Substitutions in a nanobody designed against a CdiI immunity protein

The target was a CdiI immunity protein domain-containing protein from Gammaproteobacteria.

Target sequence, possibly one domain of the protein: MSNDKLNELLMIINEPKFFDFLLHINIDDALDKRDGDEFEKQWLNSFNKIKNICFPDDCIEIINRIREASFKLSFKVCGDSDISAYISDDFEMISKCLLLNDSECWPLSYLLNRYLKGEFPG

Starting nanobody, numbered sequentially and not by an antibody scheme: EVQLVESGGGLVQPGRSLTLSCAASGFTVSDYFVGWYRQAPGKQRELVAAIIGSFIVYADSVKGRFTISRDNAKNSIYLQMNSLRPEDTALYYCAAGPNPFGGGDHYWGQGTQVTVSS

Predicted structure:
């Protein structure tokens, strides 16, 4: 289990313009799509699979840096704390899946893929 | 001098496969964001697939059909295109740069034409 991918993810979300896609979303539509049945089902299923897993302190430290960066950087672009909170929660789950080395899990196959394409998941 | 040279395009029937290649010189592909973009007539250039560090991303329209890869020993990037469809018809570009998320991608190949027609 290596922090290399988490350090890389932190670097990527800090790249200029990573969150600029948020300038082009309709906030209310984006929030409504998060409540869609299939999206919420997949999100909660993924969360429930990992919620009780314990991670080493150095991993938790990097996860917290990713959470903080994703919230602050997305909020600076869109100004919406609900969107930014969803983003920080998404990146925490993505980070945990990277540590578990489960490349087929939904947070990597769907959530991360959406962010790397410049799309808000929903 | 930095150069990206695409090859492997052509005319193929729907359902067939092609492999695009991109030979890079003047920089090391493992140090950069690298990707494949395409542009159909009258449309904007769009991302097809990219390698961003250790992460790989695909456009929704090609996911499951296309595979991007990198051969660091040959300093080359590939796009395996399976189950080709007429809507995949486009000029395909190899691209490289330090920032995949907006402007700053300074290096583009001249493109290789892929035409999918019955």
């Amino acid at each position: 289990m290596s922090n290399d991918k988490l350090n890389e993810l932190l670097m990527i979300i800090n790249e200029p313009k990573f969150f600029d896609f948020l300038l082009h979303i309709n906030i209310d539509d984006a929030l409504d799509k998060r409540d869609g049945d299939e999206f919420e089902k997949q999100w909660l299923n993924s969360f429930n699979k990992i919620k009780n897993i314990c991670f080493p302190d150095d991993c938790i430290e990097i996860i917290n840096r990713i959470r903080e960066a994703s919230f602050k950087l997305s909020f600076k672009v869109c100004g919406d704390s609900d969107i930014s909170a969803y983003i920080s929660d998404d990146f925490e789950m993505i980070s945990k899946c990277l540590l578990l080395n489960d490349s087929e899990c939904w947070p990597l196959s769907y959530l991360l893929n959406r962010y790397l394409k410049g799309e808000f998941p929903g | 001098e930095v150069q990206l040279v695409e090859s492997g395009g052509g005319l193929v029937q729907p359902g067939r496969s092609l492999t695009l290649s991109c030979a890079a010189s003047g920089f090391t592909v493992s140090d950069y964001f690298v990707g494949w973009y395409r542009q159909a007539p009258g449309k904007q250039r769009e991302l097809v697939a990219a390698i961003i560090g250790s992460f790989i991303v695909y456009a929704d329209s090609v996911k499951g059909r296309f595979t991007i890869s990198r051969d660091n020993a040959k300093n080359s990037i590939y796009l395996q295109m399976n189950s080709l469809r007429p809507e995949d018809t486009a000029l395909y570009y190899c691209a490289a740069g330090p920032n995949p998320f907006g402007g700053g991608d300074h290096y583009w190949g001249q493109g290789t034409q892929v035409t999918v027609s019955s």

Every structure and binding outcome here is a prediction drawn from a modeled interface, not a measurement.

When N99Y and G102D were modeled together in CDR3, the complex was about as stable as with the starting design, which remained the reference. Binder Asn99 had hydrogen bonded to the backbone of target Pro16, whereas Tyr99 rested against that proline, and Asp102 found no lasting partner. Binder Phe101 moved from target Ile12 and Glu15 to Lys117 and Gly118, while binder Phe33 met Glu15. The gains and losses may have canceled.

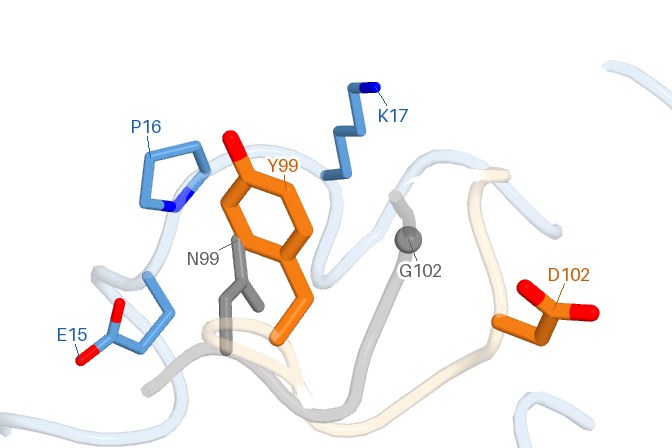
N99Y and G102D near target Glu15, Pro16 and Lys17, with old side chains in gray, new ones in orange and target residues in blue. The close-ups each come from a single predicted structure, whose polar contacts are dashed; the text counts only contacts that most of the models share.

Versus the reference, the variant with P98N and G102L in CDR3 was predicted to be the weaker binder. The new Asn98 only grazed target Glu15, and binder Leu102 made no stable contact. Binder Phe101 again traded target Ile12 and Glu15 for Lys117 and Gly118, and binder Phe55 lost target Leu9. Replacing a proline and a glycine may have reshaped the loop without adding useful packing.

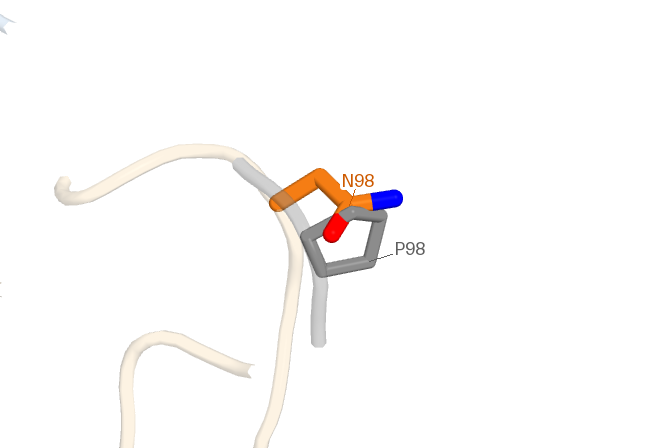
P98N, with no target residue close enough to be drawn.

The variant with F55L in CDR2 and P98K in CDR3 seemed, in the model, to bind far less strongly than the reference. Binder Phe55 had lain against target Glu8, Leu9, Ile12, Leu98, Leu112 and Leu116, a largely hydrophobic helical surface, while binder Pro98 had no regular partner. The variant could not be placed reliably. Leucine may have been too small for that surface, though the lysine could also have contributed.

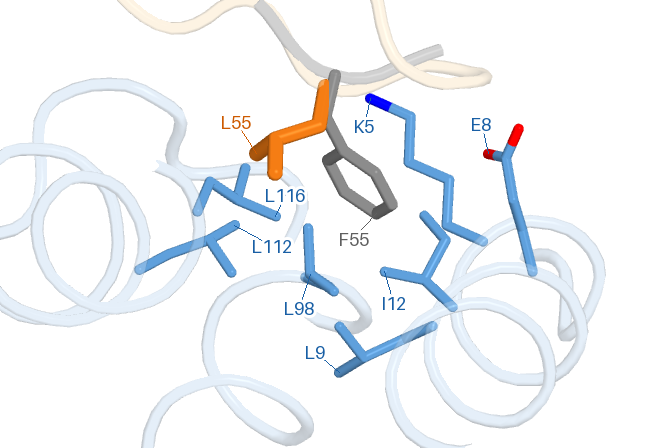
F55L laid onto the reference pose, with target Lys5, Glu8, Leu9, Ile12, Leu98, Leu112 and Leu116.

The binder was modified through I52Y and S54N in CDR2, and its predicted affinity fell sharply. Its Ile52 had packed against target Ile12 and Leu116, and its Ser54 had hydrogen bonded to target Glu8 through backbone and side chain. No dependable binding mode emerged. Crowding by the tyrosine and loss of the serine hydroxyl were both plausible causes.

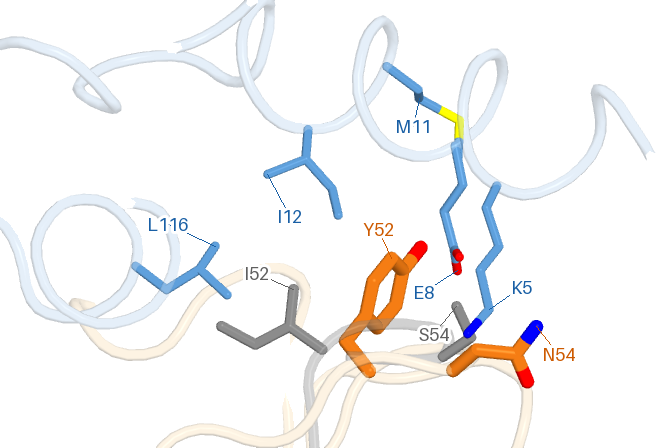
I52Y and S54N laid onto the reference pose, with target Lys5, Glu8, Met11, Ile12 and Leu116.

What V57Y did to predicted binding was weaken it greatly. Val57, in CDR2, had sat against the helical target residues Leu116 and Lys117. The variant's placement was uncertain, but a site that suited a compact, branched side chain may have had no room for an aromatic ring.

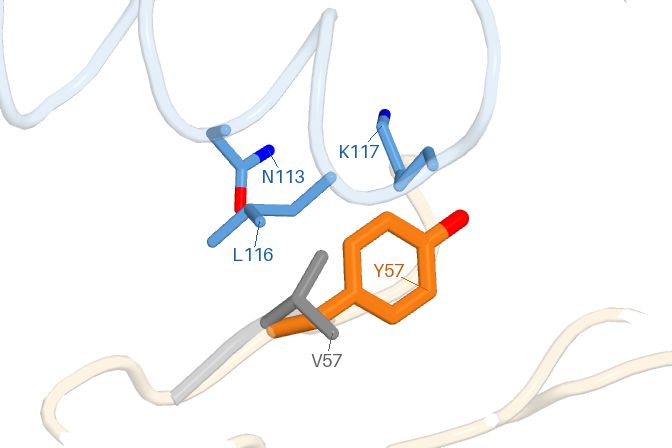
V57Y laid onto the reference pose, with target Asn113, Leu116 and Lys117.

When F101R was modeled in CDR3, the stability of the complex was essentially unaffected, and the substitution was not kept. Binder Phe101 had touched target Ile12, Glu15 and Phe18, whereas the arginine settled on nothing. The contacts did not explain why losing this packing cost so little.

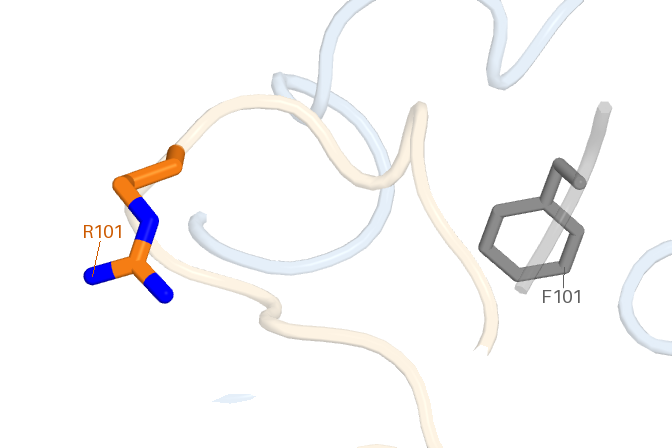
F101R with the old binder laid onto the new pose and no target residue close enough to be drawn.

Against the reference, the F55K variant was expected to be much the weaker binder. It yielded no trustworthy pose. With no other substitution present, it isolated position 55: a charged, flexible lysine was presumably a poor replacement for a ring lying among target Leu9, Ile12, Leu98, Leu112 and Leu116, even with Glu8 nearby.

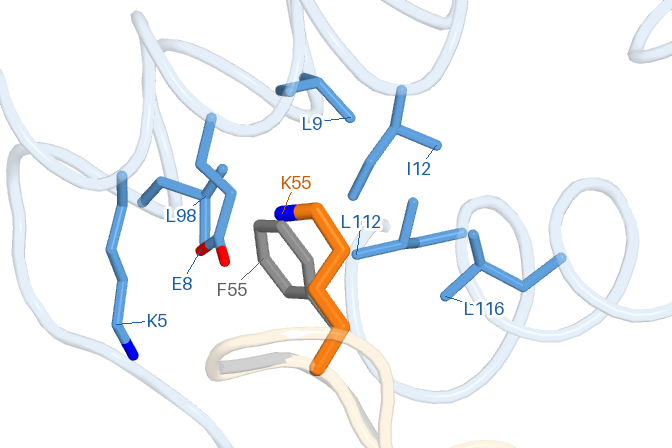
F55K laid onto the reference pose, with target Lys5, Glu8, Leu9, Ile12, Leu98, Leu112 and Leu116.

The variant with S54Y and P98G appeared, by computation, to bind far less strongly than the reference. Its contacts could not be read with confidence. Tyrosine displaced the small serine that had bonded to target Glu8, and glycine may have loosened CDR3, but the two effects could not be separated.

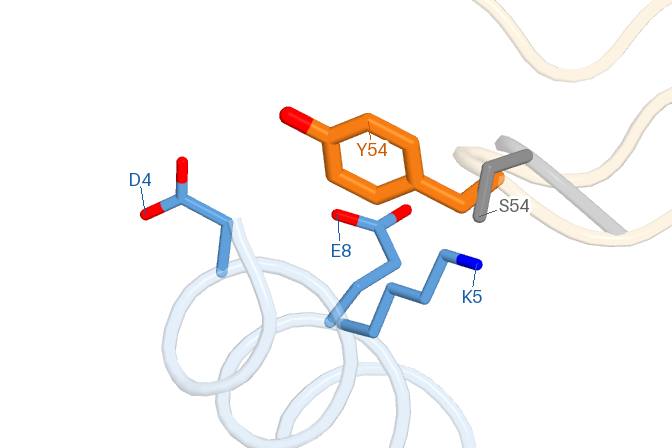
S54Y with target Asp4, Lys5 and Glu8.

The binder was altered through S54G alone, and its computed affinity dropped steeply. The model offered no reliable arrangement of the complex. Glycine adds no bulk, so crowding was an unlikely cause. More probably, the side-chain hydrogen bond to target Glu8 was missed, or the CDR2 backbone became too flexible.

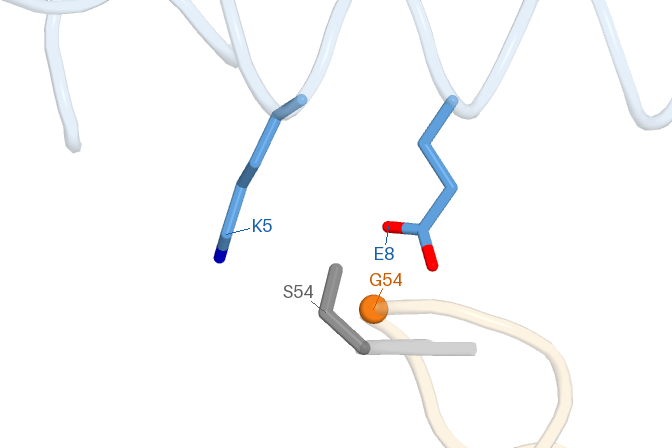
S54G laid onto the reference pose, with target Lys5 and Glu8.

The effect of F55W and I56D on predicted binding was to weaken it severely. Binder Ile56 had only brushed target Asn113, and the variant had no well-defined pose. Tryptophan may have overfilled the space occupied by binder Phe55, or the aspartate may have put an unwelcome charge beside this hydrophobic patch.

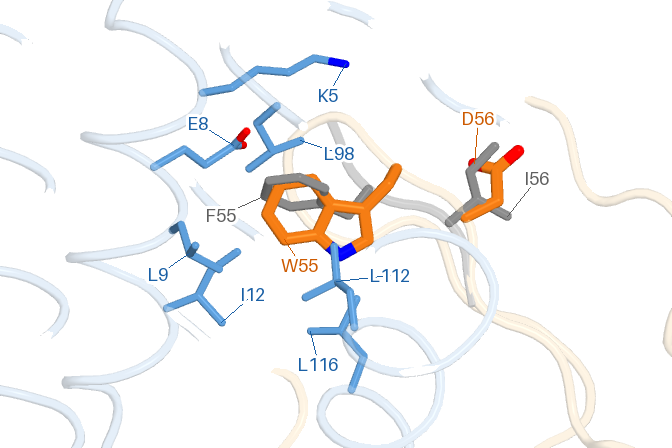
F55W and I56D laid onto the reference pose, with target Lys5, Glu8, Leu9, Ile12, Leu98, Leu112 and Leu116.

When V57W was modeled, the complex was strongly destabilized. As with tyrosine at this position, the binder could not be positioned with any certainty. The two single substitutions suggested that the space against target Leu116 and Lys117 accepted valine but not a large ring.

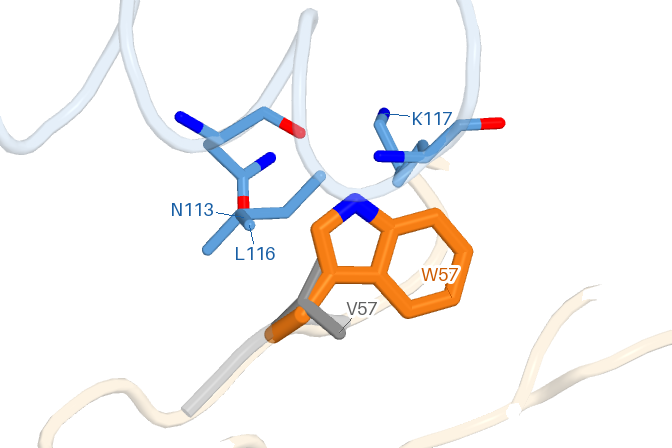
V57W laid onto the reference pose, with target Asn113, Leu116 and Lys117.

Versus the reference, the variant with F55P and P98S was predicted to be a far weaker binder. No credible pose was found. Proline at binder position 55 removed the ring that had covered the target's leucines and may have distorted CDR2, although a contribution from the serine in CDR3 could not be excluded.

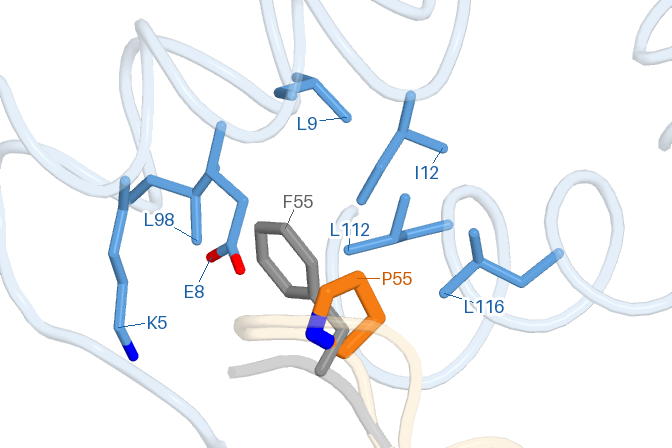
F55P laid onto the reference pose, with target Lys5, Glu8, Leu9, Ile12, Leu98, Leu112 and Leu116.

The F33Y variant seemed, in the model, to bind more strongly than the reference, and it became the new reference. Phe33, in CDR1, had made no persistent contact, whereas Tyr33 lay against target Glu15 and hydrogen bonded to it. The added hydroxyl probably let the ring reach this acidic loop residue with little change in shape.

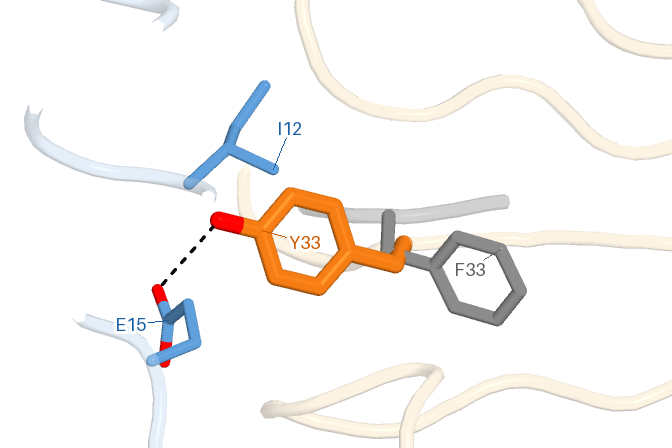
F33Y with target Ile12 and Glu15.

The binder, now carrying Tyr33, was modified through S54Y, and its predicted affinity fell. Its Tyr54 kept the backbone hydrogen bond to target Glu8 and leaned on target Asp4, Lys5 and Glu8, but the serine's side-chain bond was gone. The extra packing apparently did not repay that loss, in keeping with the result for glycine.

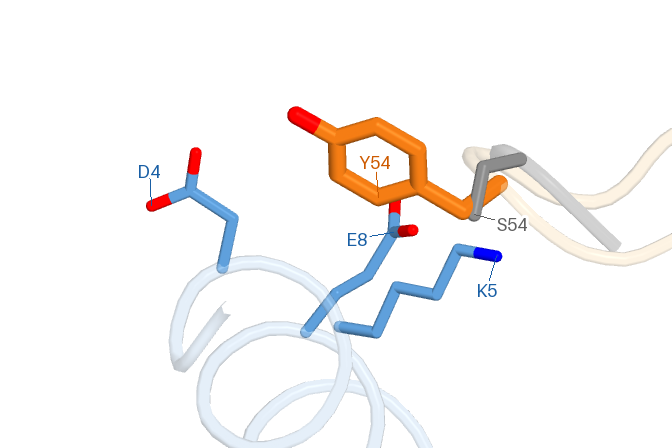
S54Y beside target Asp4, Lys5 and Glu8.

What G97S and G102D in CDR3 did to predicted binding was strengthen it greatly, and both joined F33Y in the reference. Binder Gly102 had scarcely reached target Lys17, whereas Asp102 packed against it and formed a salt bridge. Binder Ser97 had no consistent target contact but may have steadied the loop. Neither substitution was tested alone, and Asp102 had formed no such bridge alongside N99Y, so the charge pairing likely depended on its surroundings.

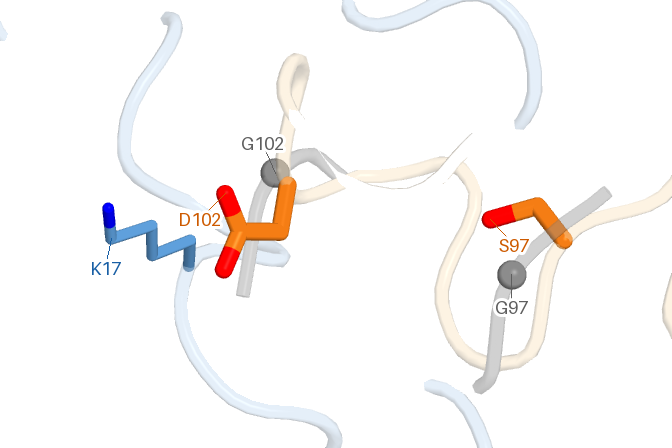
G102D and G97S with target Lys17.

When Y33H and F101L were modeled on this reference, the complex was greatly destabilized. Binder His33 still hydrogen bonded to target Glu15 and also packed against it. Binder Phe101 had spanned target Ile12, Glu15, Phe18 and Leu116, but leucine retained only Phe18, and binder Asn99 lost its bond to the backbone of target Pro16. The lost contacts pointed toward CDR3, without ruling out a cost from the histidine.

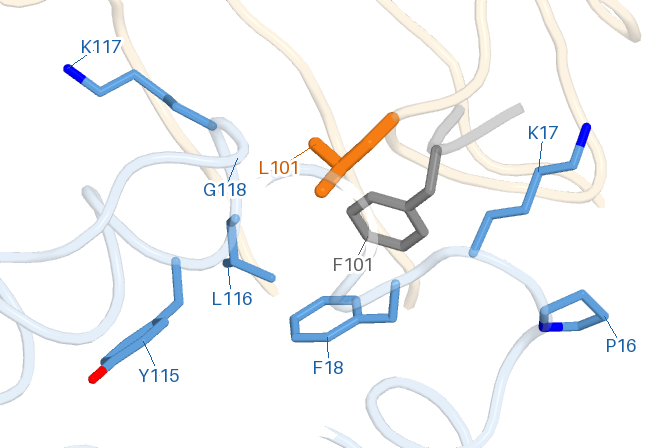
F101L with target Pro16, Lys17, Phe18, Tyr115, Leu116, Lys117 and Gly118.

Compared with the reference, the F101G variant was expected to be much the weaker binder. Glycine only skimmed target Leu116 and Gly118. Binder Pro100 moved against target Glu15 and Phe18, but binder Asn99 and Asp102 lost their holds on target Pro16 and Lys17, respectively. The ring probably helped to position its neighbors. Since F101R had been neutral in the starting design, that role may have mattered more once the loop had a salt bridge to lose.

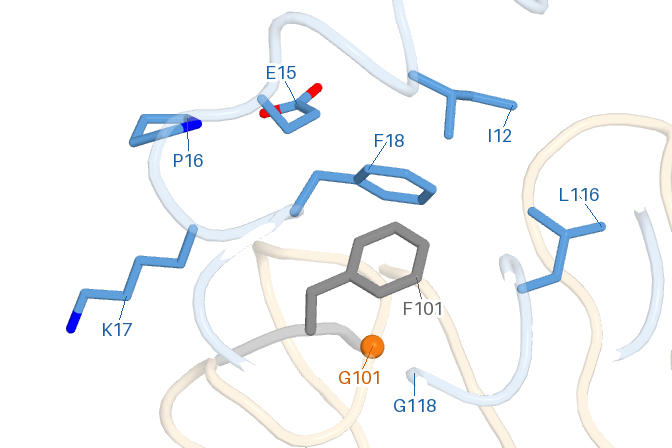
F101G with target Ile12, Glu15, Pro16, Lys17, Phe18, Leu116 and Gly118.

The N99Y variant appeared, by computation, to bind far less strongly than the reference. Tyrosine rested on target Pro16 and Lys17 in place of the hydrogen bond to the Pro16 backbone. Binder Pro100 met target Phe18, and binder Phe101 slid from target Ile12 and Glu15 to Lys117 and Gly118. A similar shift had been tolerated when N99Y came with G102D in the starting design, so the improved reference may have relied more on the exact lie of CDR3.

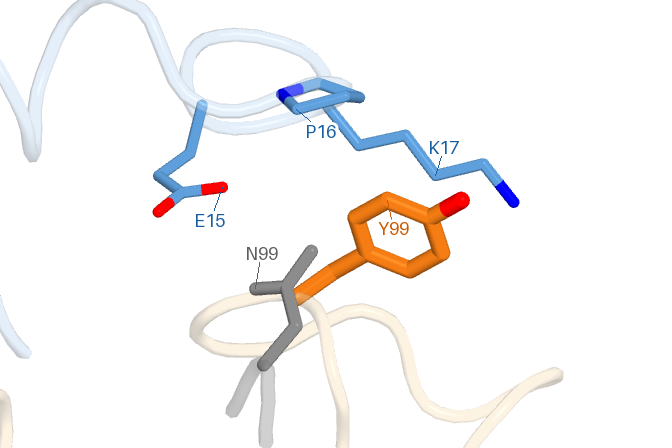
N99Y with target Glu15, Pro16 and Lys17.

The binder was changed through V57I and F101E, and its modeled affinity fell steeply. In the reference, its Val57 lay against target Asn113, Leu116 and Lys117, but the variant's pose was too uncertain to compare. Glutamate at binder position 101 would bring a negative charge toward target Glu15 and the hydrophobic Ile12 and Phe18, while isoleucine may have crowded position 57. Either could have been responsible.

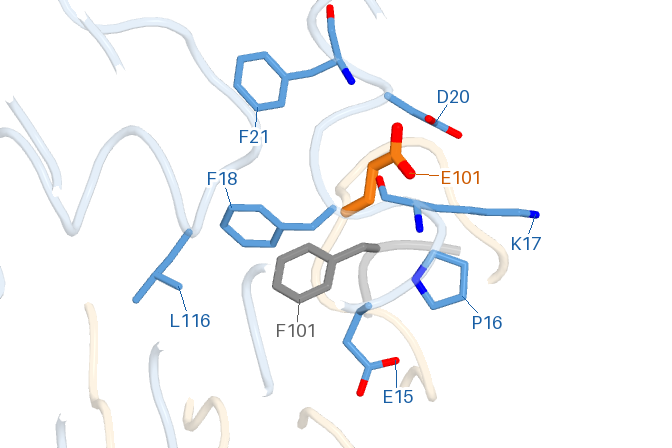
F101E with target Glu15, Pro16, Lys17, Phe18, Asp20, Phe21 and Leu116.

The best design overall carried F33Y, G97S and G102D. It was predicted to bind far better than the starting design, and its interface was modeled with confidence.

Final sequence: EVQLVESGGGLVQPGRSLTLSCAASGFTVSDYYVGWYRQAPGKQRELVAAIIGSFIVYADSVKGRFTISRDNAKNSIYLQMNSLRPEDTALYYCAASPNPFDGGDHYWGQGTQVTVSS

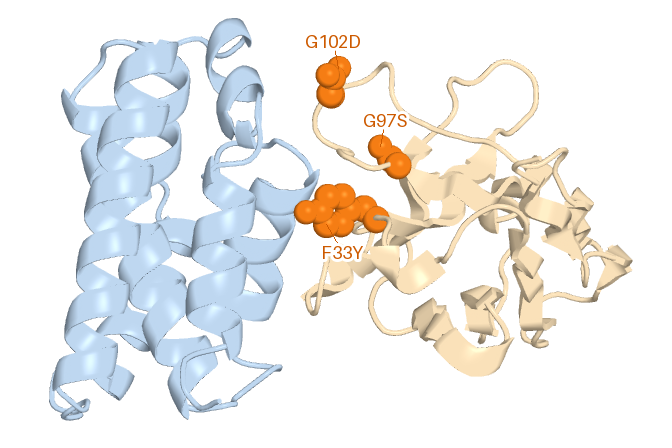
The whole final complex, with the target in pale blue, the binder in pale orange and the side chains that differ from the start as orange spheres.

Against the target's helices, the predictions favored leaving CDR2 as it began. That meant phenylalanine at binder position 55 on the leucine-rich patch, serine at 54 to hydrogen bond with target Glu8, and a compact valine at 57 against target Asn113, Leu116 and Lys117. Binder Ile52 added hydrophobic packing but was changed only as part of a pair. Binder Tyr58, Asp60 and Lys63 made polar contacts with target Asn113, Lys117 and Ser109, respectively, and were never varied.

Along the target's loop, the predictions favored matched polar partners: tyrosine at binder position 33 for target Glu15, asparagine at 99 for the backbone of target Pro16, and aspartate at 102, accompanied by Ser97, for target Lys17. With these in place, they also favored phenylalanine at 101 against target Ile12, Glu15, Phe18 and Leu116. They disfavored lysine at binder position 55, large rings at 57, glycine or tyrosine at 54 and, in the improved CDR3, removing the ring at 101 or exchanging the hydrogen bond at 99 for bulk.